# Refining a minibinder against a STAS domain protein

The starting design is a helical minibinder of 72 residues. Its fourth and fifth helices lie against the strands and neighbouring loops of the target, a STAS domain-containing protein from an Armatimonadota bacterium.

Target sequence: MMPNDDAFTTWISTLDDAPVAIVYLCGELDTAGVTLLLADLKEVINGNRSILFDAHLLSYIDATGLSALSSVQKALKDTGRGACIVGAHGLLERILVLSGAEGVFKRYETADEAIAEVGNPGW

Starting binder: SKYSAKLLAFFKELGLDEEDIEAIIEASGESEEDIDEFIEEISDYKSKDEIMYELVKHFPRAFALIVKKLNQ

Computed backbone of the complex, before any changes:
């Protein structure tokens, strides 16, 4: 049995066939999680890939977490890239709706859907 | 070993041994045979990152446990 662990972590996959890094958000994205996320994303942000945030494993997010995702998206857009969200559910979905930010991120149900539209307006 | 050589190699590339594999698959509640067969089918032509991408689509519980283990 794996230990039950709330601590935020991430896994980053870079795909050969698409200009995308998939960033899996696991656990709780609060102030401490944001610090860990931004440290892990440093190389991706400084690279040439767009980001697909996969939220299937995200168990908690607050306003600090949402702000961090938005800041990454802005940084990518400033360099001609984009960021989107896959698997938004539960609390993240509610926060996006309640904050009025549901139009800030293009959202997809699956990574395949997101990858098929990479490079399109609004990604 | 009850696991294919390709499954063992994939997990070894992640830094996980057979004891970890057994614990992950058991806790996931997903089919051991299906996971093994899936990885065996794709591992010859997909990188570690691409295999993880395919895993989250088909075996999300096992994927979640792998990621949590890697961060311990």
């Amino acid at each position: 049995m794996m230990p039950n662990d709330d601590a935020f972590t991430t896994w980053i996959s870079t795909l050969d066939d698409a200009p995308v890094a998939i960033v899996y958000l696991c656990g709780e994205l609060d102030t401490a999680g944001v610090t860990l996320l931004l440290a892990d994303l440093k190389e991706v942000i400084n690279g040439n890939r767009s980001i697909l945030f996969d939220a299937h494993l995200l168990s908690y997010i607050d306003a600090t977490g949402l702000s961090a995702l938005s800041s990454v998206q802005k940084a990518l857009k400033d360099t001609g890239r984009g960021a989107c969200i896959v698997g938004a559910h539960g609390l993240l979905e509610r926060i996006l709706v309640l904050s009025g930010a549901e139009g800030v991120f293009k959202r997809y149900e699956t990574a395949d859907e997101a990858i098929a539209e990479v490079g399109n307006p609004g990604w | 070993s009850k696991y294919s050589a390709k499954l063992l190699a994939f997990f070894k590339e992640l830094g996980l041994d057979e004891e970890d594999i057994e614990a992950i698959i058991e806790a996931s509640g997903e089919s051991e045979e299906d996971i093994d067969e899936f990885i065996e089918e794709i591992s010859d032509y997909k990188s570690k990152d691409e295999i993880m991408y395919e895993l989250v689509k088909h075996f999300p519980r096992a994927f979640a446990l792998i990621v949590k283990k890697l961060n311990q």

Binder residues L14, M52, V67 and L70 gather around target W11, while the binder's V56 and F63 rest on target Y24. Binder Y53 lies among the target's L15, I22, A111 and I115. Polar links run from binder D49 to target T14, from binder Y53 and K57 to target D112, and from binder N71 to target T9.

All structures here, and all verdicts on binding, come from computation rather than measurement. Each mutant is made from, and compared with, the best design so far, called the incumbent. Replacements are always in the binder.

## D49Q and F63M

The first mutant combines D49Q and F63M, and it scores below the starting design. Originally, D49 in helix 4 touches target S13 and hydrogen-bonds to target T14, while F63 in helix 5 covers target Y24 and L57. The mutant cannot be placed reliably on the target, so its contacts are unknown, and either replacement could be responsible.

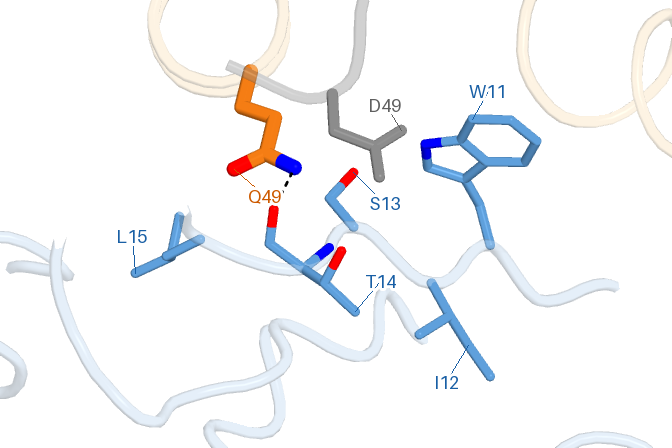
D49Q beside target residues W11 to L15, with the old side chain in gray, the new one in orange and the target's residues in blue. The close-ups each come from a single predicted structure, whose polar contacts are dashed; the text follows the consensus of the predictions, so the two can differ.

## E50L and F63W

With E50L and F63W, predicted binding is reduced. Leucine removes a negative charge near the target's D16 and D17, which might be expected to help, while tryptophan puts a larger ring where F63 meets target Y24 and L57. Crowding is a possible cause, but no dependable pose emerges to check it.

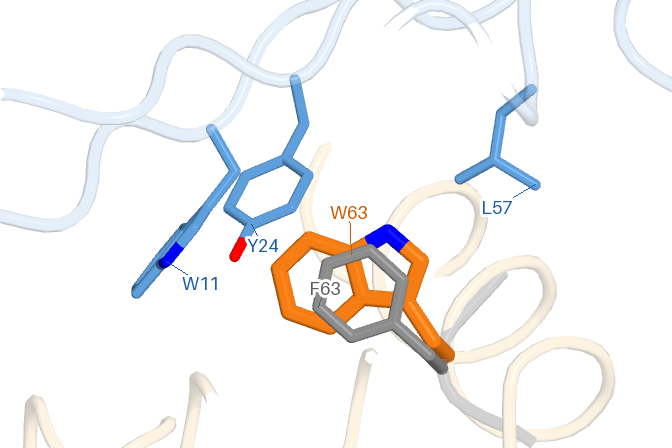
F63W near target W11, Y24 and L57, with the mutant overlaid on the earlier design's pose.

## N71K

N71K leaves predicted binding essentially unchanged. This helix 5 position trades its contact with target T9 for a salt bridge to target D40. Elsewhere, binder V56 reaches target L57, and binder D49 loses its bond to the backbone of target T14. The gains and losses may cancel, and the starting design stays.

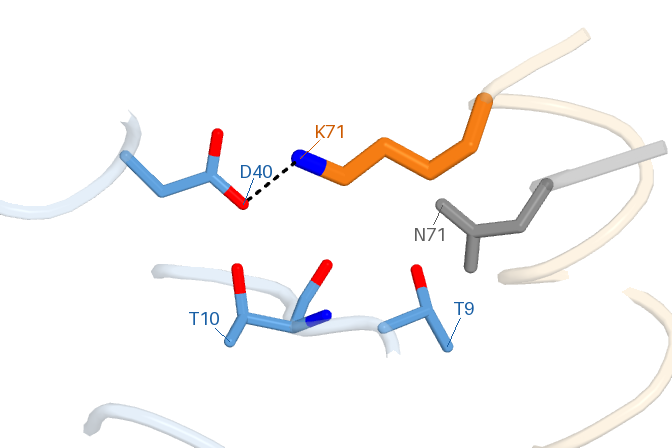
N71K with target T9, T10 and D40.

## L65Y

The L65Y mutant scores about level with the incumbent and is not kept. Leucine at this helix 5 position has no lasting target contact, whereas tyrosine leans on target M2. A contact so near the end of a chain, which is often mobile, may be worth little.

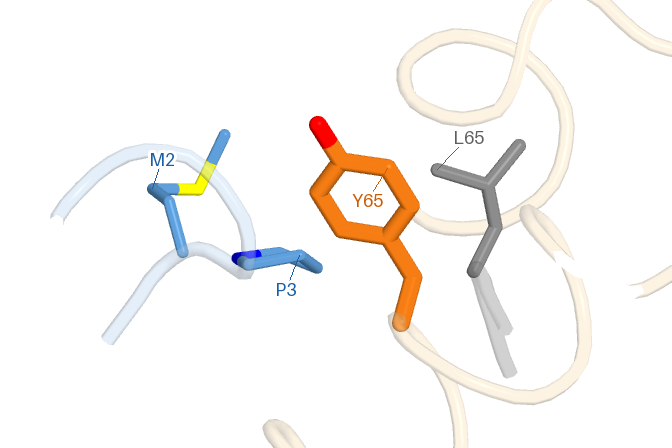
L65Y with target M2 and P3.

## A27I and V67Y

Together, A27I and V67Y are inferior by the score. A27, in helix 2, makes no regular contact with the target, but V67, in helix 5, sits against target W11. Tyrosine may be too large there, although the mutant has no trustworthy pose and the two effects cannot be separated.

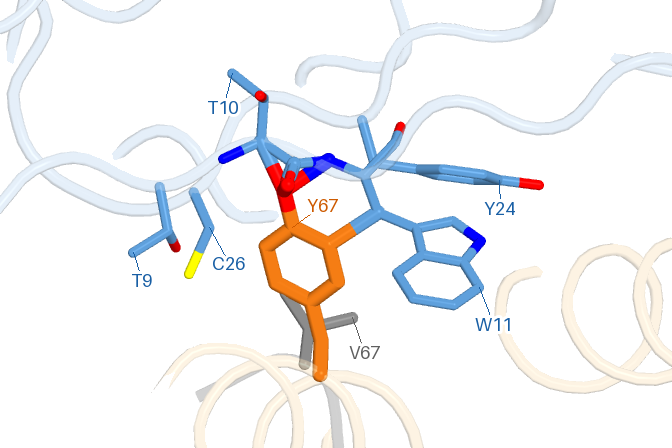
V67Y among target T9, T10, W11, Y24 and C26.

## A23V

After A23V, predicted binding is about the same. Neither alanine nor valine engages the target consistently from this helix 2 position, so the starting design remains the incumbent.

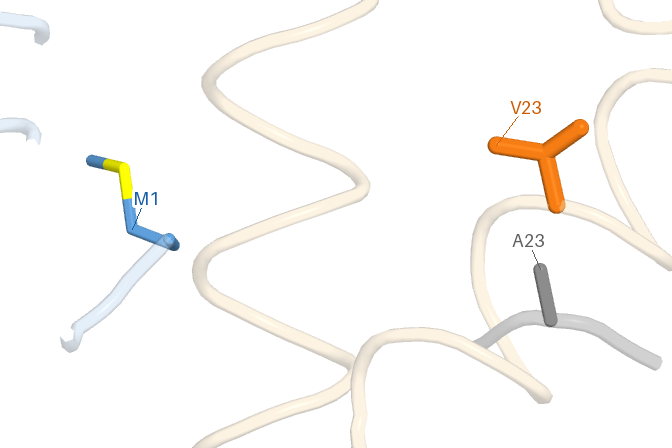
A23V with target M1.

## D49S

On its own, D49S scores below the incumbent. Serine can form hydrogen bonds, but it is shorter than aspartate and uncharged, so it may not reproduce the fit against target S13 and T14. This remains an inference, since the mutant's placement is uncertain.

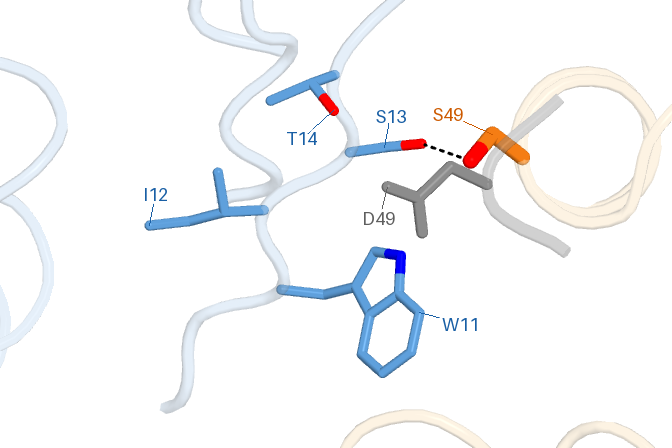
D49S alongside target W11, I12, S13 and T14.

## V56H

With V56H, predicted binding is greatly improved. Valine in helix 4 touches only target Y24. Histidine preserves that contact, adds one with the target's own H56, and hydrogen-bonds to target D54. A ring carrying polar nitrogens seems well suited to a patch that mixes aromatic side chains with an acid. This mutant becomes the incumbent.

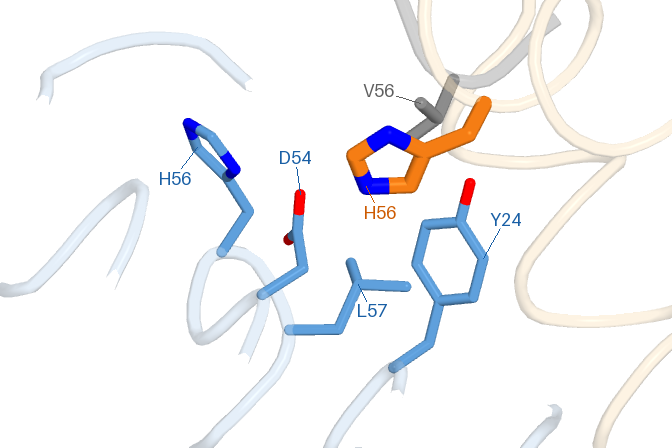
Binder replacement V56H among the target's Y24, D54, H56 and L57.

## L14E and Q72L

Adding L14E and Q72L to the new incumbent reduces predicted binding. L14, in helix 1, by now only grazes target W11, and glutamate loses even that. The terminal position 72 has no stable target contact in either form. Binder H56 gains target L57, while binder N71 stops resting on target T9. A charge beside the hydrophobic cluster may be unwelcome, but L14E is not tested alone.

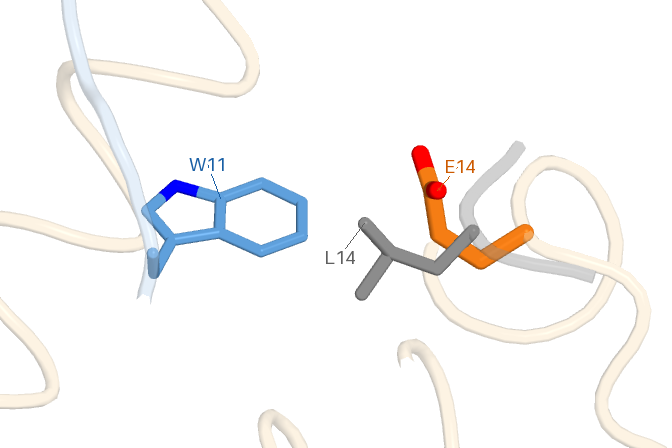
L14E with target W11.

## K68Y and L70M

The mutant carrying K68Y and L70M, both in helix 5, is inferior by the score. K68 lies against target D5 and hydrogen-bonds to its backbone, whereas tyrosine touches target P3 instead. Methionine at 70 stays on target W11. Binder A27 and H56 pick up target M2 and L57 respectively, and binder N71 loses its packing against target T9. The added contacts may not repay the missing hydrogen bond, though either replacement could contribute.

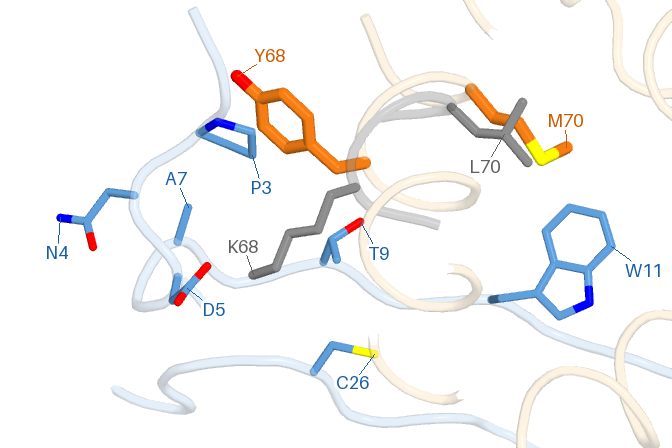
K68Y and L70M with target residues including P3, D5, T9 and W11.

## L7A

L7A leaves predicted binding roughly unchanged. Neither side chain holds a target contact from this helix 1 position, although binder L14 settles back onto target W11. The replacement is not carried forward.

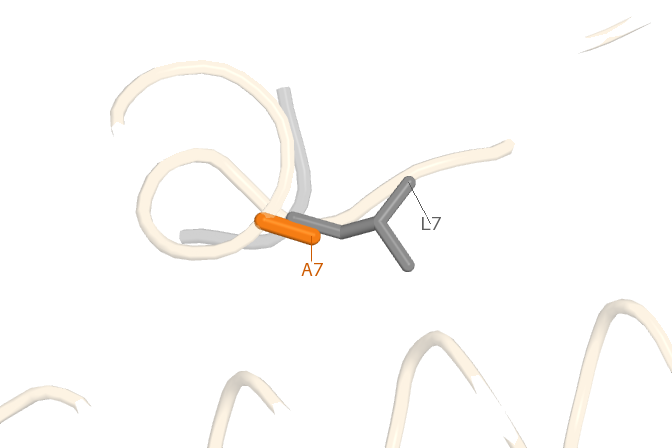
L7A, with no target residue near enough to be drawn.

## K68V

The single replacement K68V scores far below the incumbent. Valine is short and has no side-chain donor, so the link to target D5 disappears, leaving only a glancing touch on target T9. Renewed contact between binder L14 and target W11 does not compensate. Both mutants at position 68 lose the bond to the target backbone, which suggests that lysine's reach and amino group matter.

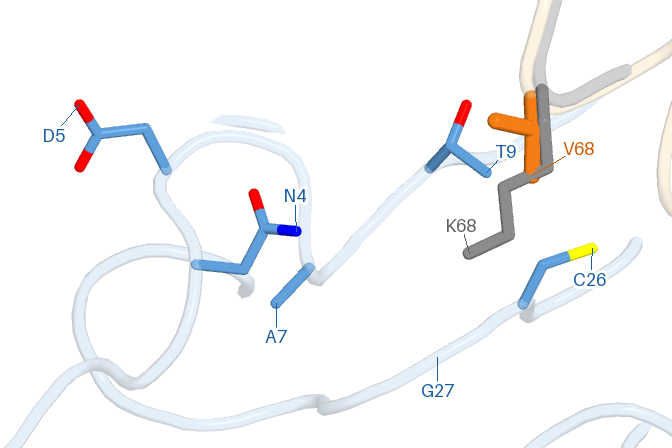
K68V with target residues including N4, D5, A7 and T9.

## D49M

With D49M, predicted binding is sharply reduced, and no reliable pose is found. Methionine has length but lacks the carboxylate that suits hydrogen bonding to target T14. Taken with D49S, this points to a need for aspartate's particular combination of shape and polarity.

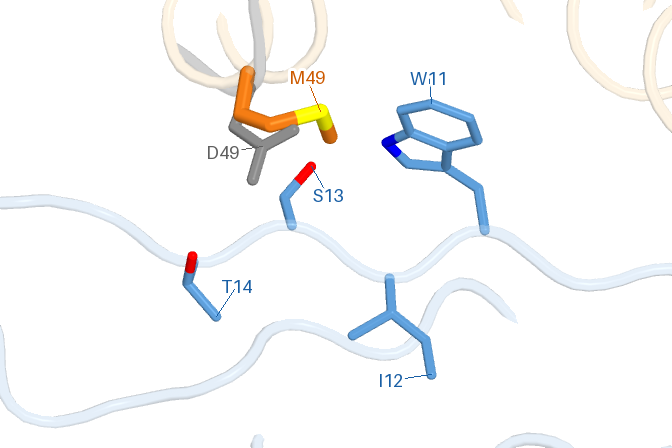
D49M superimposed on the earlier design's pose, next to target W11 to T14.

## F38L and A64E

The pair F38L and A64E scores above the incumbent, and both replacements are carried forward. Position 38, in helix 3, has no persistent target contact before or after. Position 64, in helix 5, touches target L57 as either alanine or glutamate, and binder L14 regains target W11. These small differences do not clearly explain the gain, and neither replacement can be credited alone.

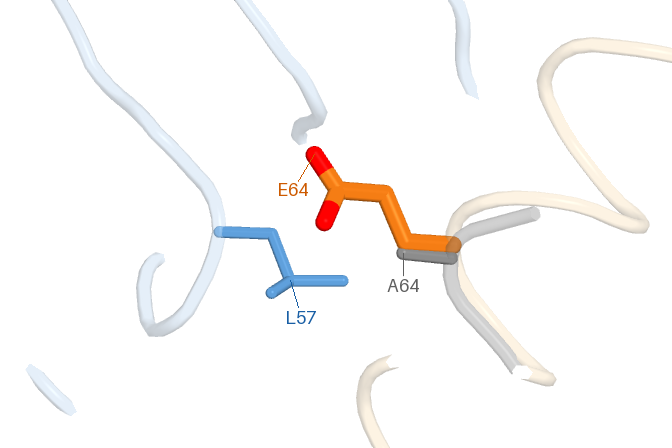
A64E with target L57.

## K46Y and L70V

Combining K46Y with L70V improves predicted binding, giving a new incumbent. Loop position 46 has no steady partner on the target either way, and the smaller valine at 70 still meets target W11.

Other contacts shift. Binder Y53 adds a hydrogen bond to the backbone of target D112. Meanwhile, binder K48 leaves target W11, the backbone of binder D49 loses a bond to target S13, and binder N71 no longer packs against target T9. The binder may be seated a little differently, but which replacement helps is unresolved.

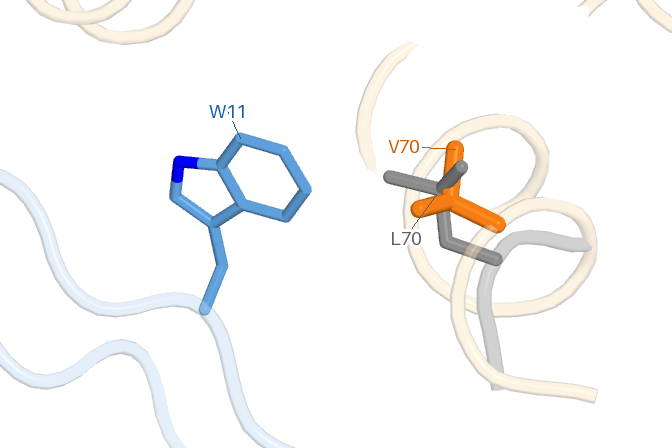
L70V with target W11.

## D49P and N71L

A mutant with D49P and N71L is far inferior by the score. In the incumbent, D49 bonds to the backbone of target T14, and N71 to target T9 and the backbone of target T10. Neither new side chain can form such bonds, and proline also constrains the binder's backbone. These are plausible causes only, as the complex cannot be modelled with confidence.

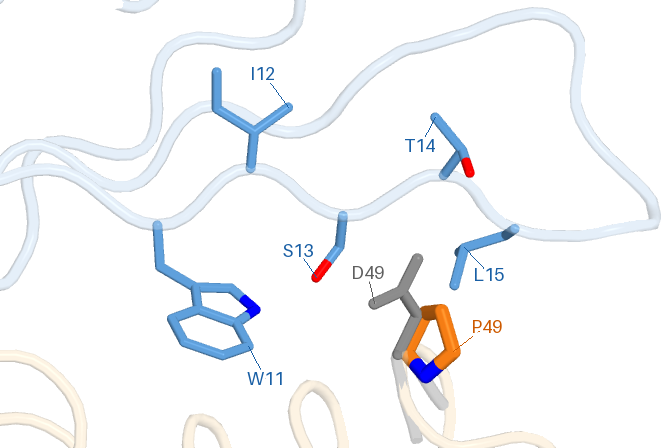
D49P placed on the earlier design's pose, beside target W11 to L15.

## D49L and N71L

Pairing D49L with N71L greatly reduces predicted binding. Again, nonpolar side chains replace the hydrogen-bonding partners of target T14, T9 and T10, and no convincing pose results. Since changes at position 49 alone already lower the score, the share due to N71L is unknown.

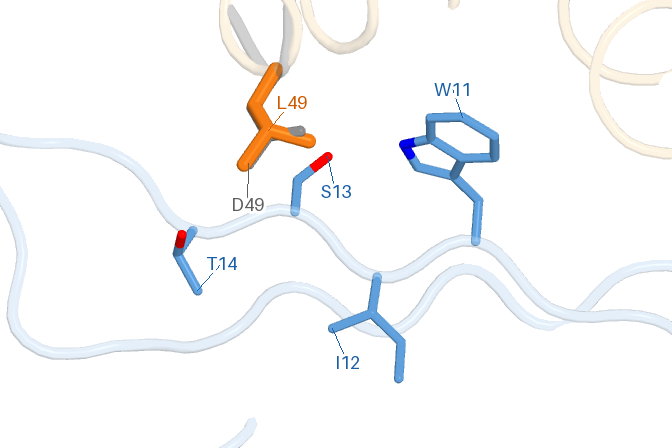
D49L overlaid on the earlier design's pose, beside target W11 to T14.

## E64R and N71T

With E64R and N71T, the design scores below the incumbent. Arginine keeps the contact with target L57, adds target C26, and hydrogen-bonds to target T9 and the backbone of target D5 and A7. Threonine only brushes target T9 and T10, where asparagine bonds to both. That loss may outweigh arginine's gains, or arginine may carry a cost of its own. New contacts do not guarantee a better prediction.

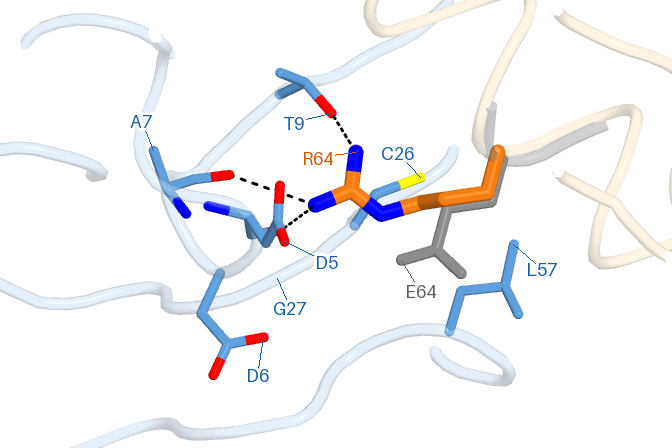
E64R with target residues including D5, A7, T9, C26 and L57.

## The resulting design

The best design carries F38L, K46Y, V56H, A64E and L70V. It scores far above the start, and its interface is predicted with confidence.

Final binder: SKYSAKLLAFFKELGLDEEDIEAIIEASGESEEDIDELIEEISDYYSKDEIMYELHKHFPRAFELIVKKVNQ

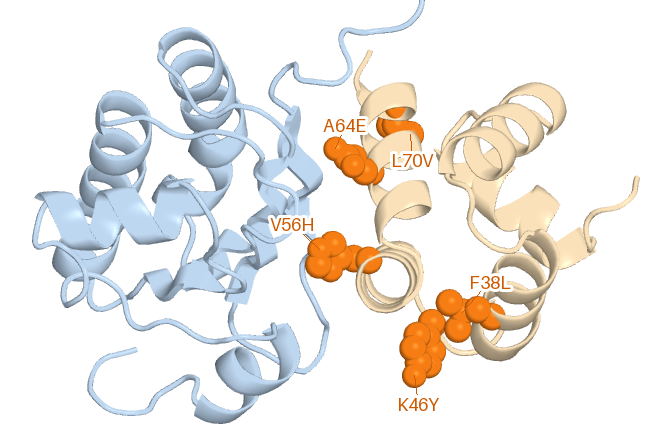
The whole final complex, with the target in pale blue, the binder in pale orange and the side chains that differ from the start as orange spheres.

## What this target wants from a binder

The predictions favor a hydrophobic centre carried by helices 4 and 5. Binder M52, F63, V67 and V70, joined by L14, surround target W11, and binder F63 also covers target Y24 and L57. Binder Y53 combines nonpolar packing with hydrogen bonds to target D112, which also forms a salt bridge with binder K57, although neither binder position is varied.

Around that centre, they favor specific polar side chains. The clearest cases are histidine at binder position 56, facing target Y24, D54 and H56; aspartate at 49, against target S13 and T14; and lysine at 68, reaching the backbone of target D5. Asparagine at binder position 71 bonds to target T9 and T10, though lysine does about as well in the starting design. F38L with A64E, and K46Y with L70V, are supported only as pairs.

The predictions argue against giving up binder D49 or K68. More tentatively, because the evidence comes from double mutants, they disfavor larger rings at binder positions 63 and 67, a charge at 14, and the loss of polar contacts at 71. Single replacements away from the interface, or ones that merely reach the tip of the target's chain, bring little predicted benefit.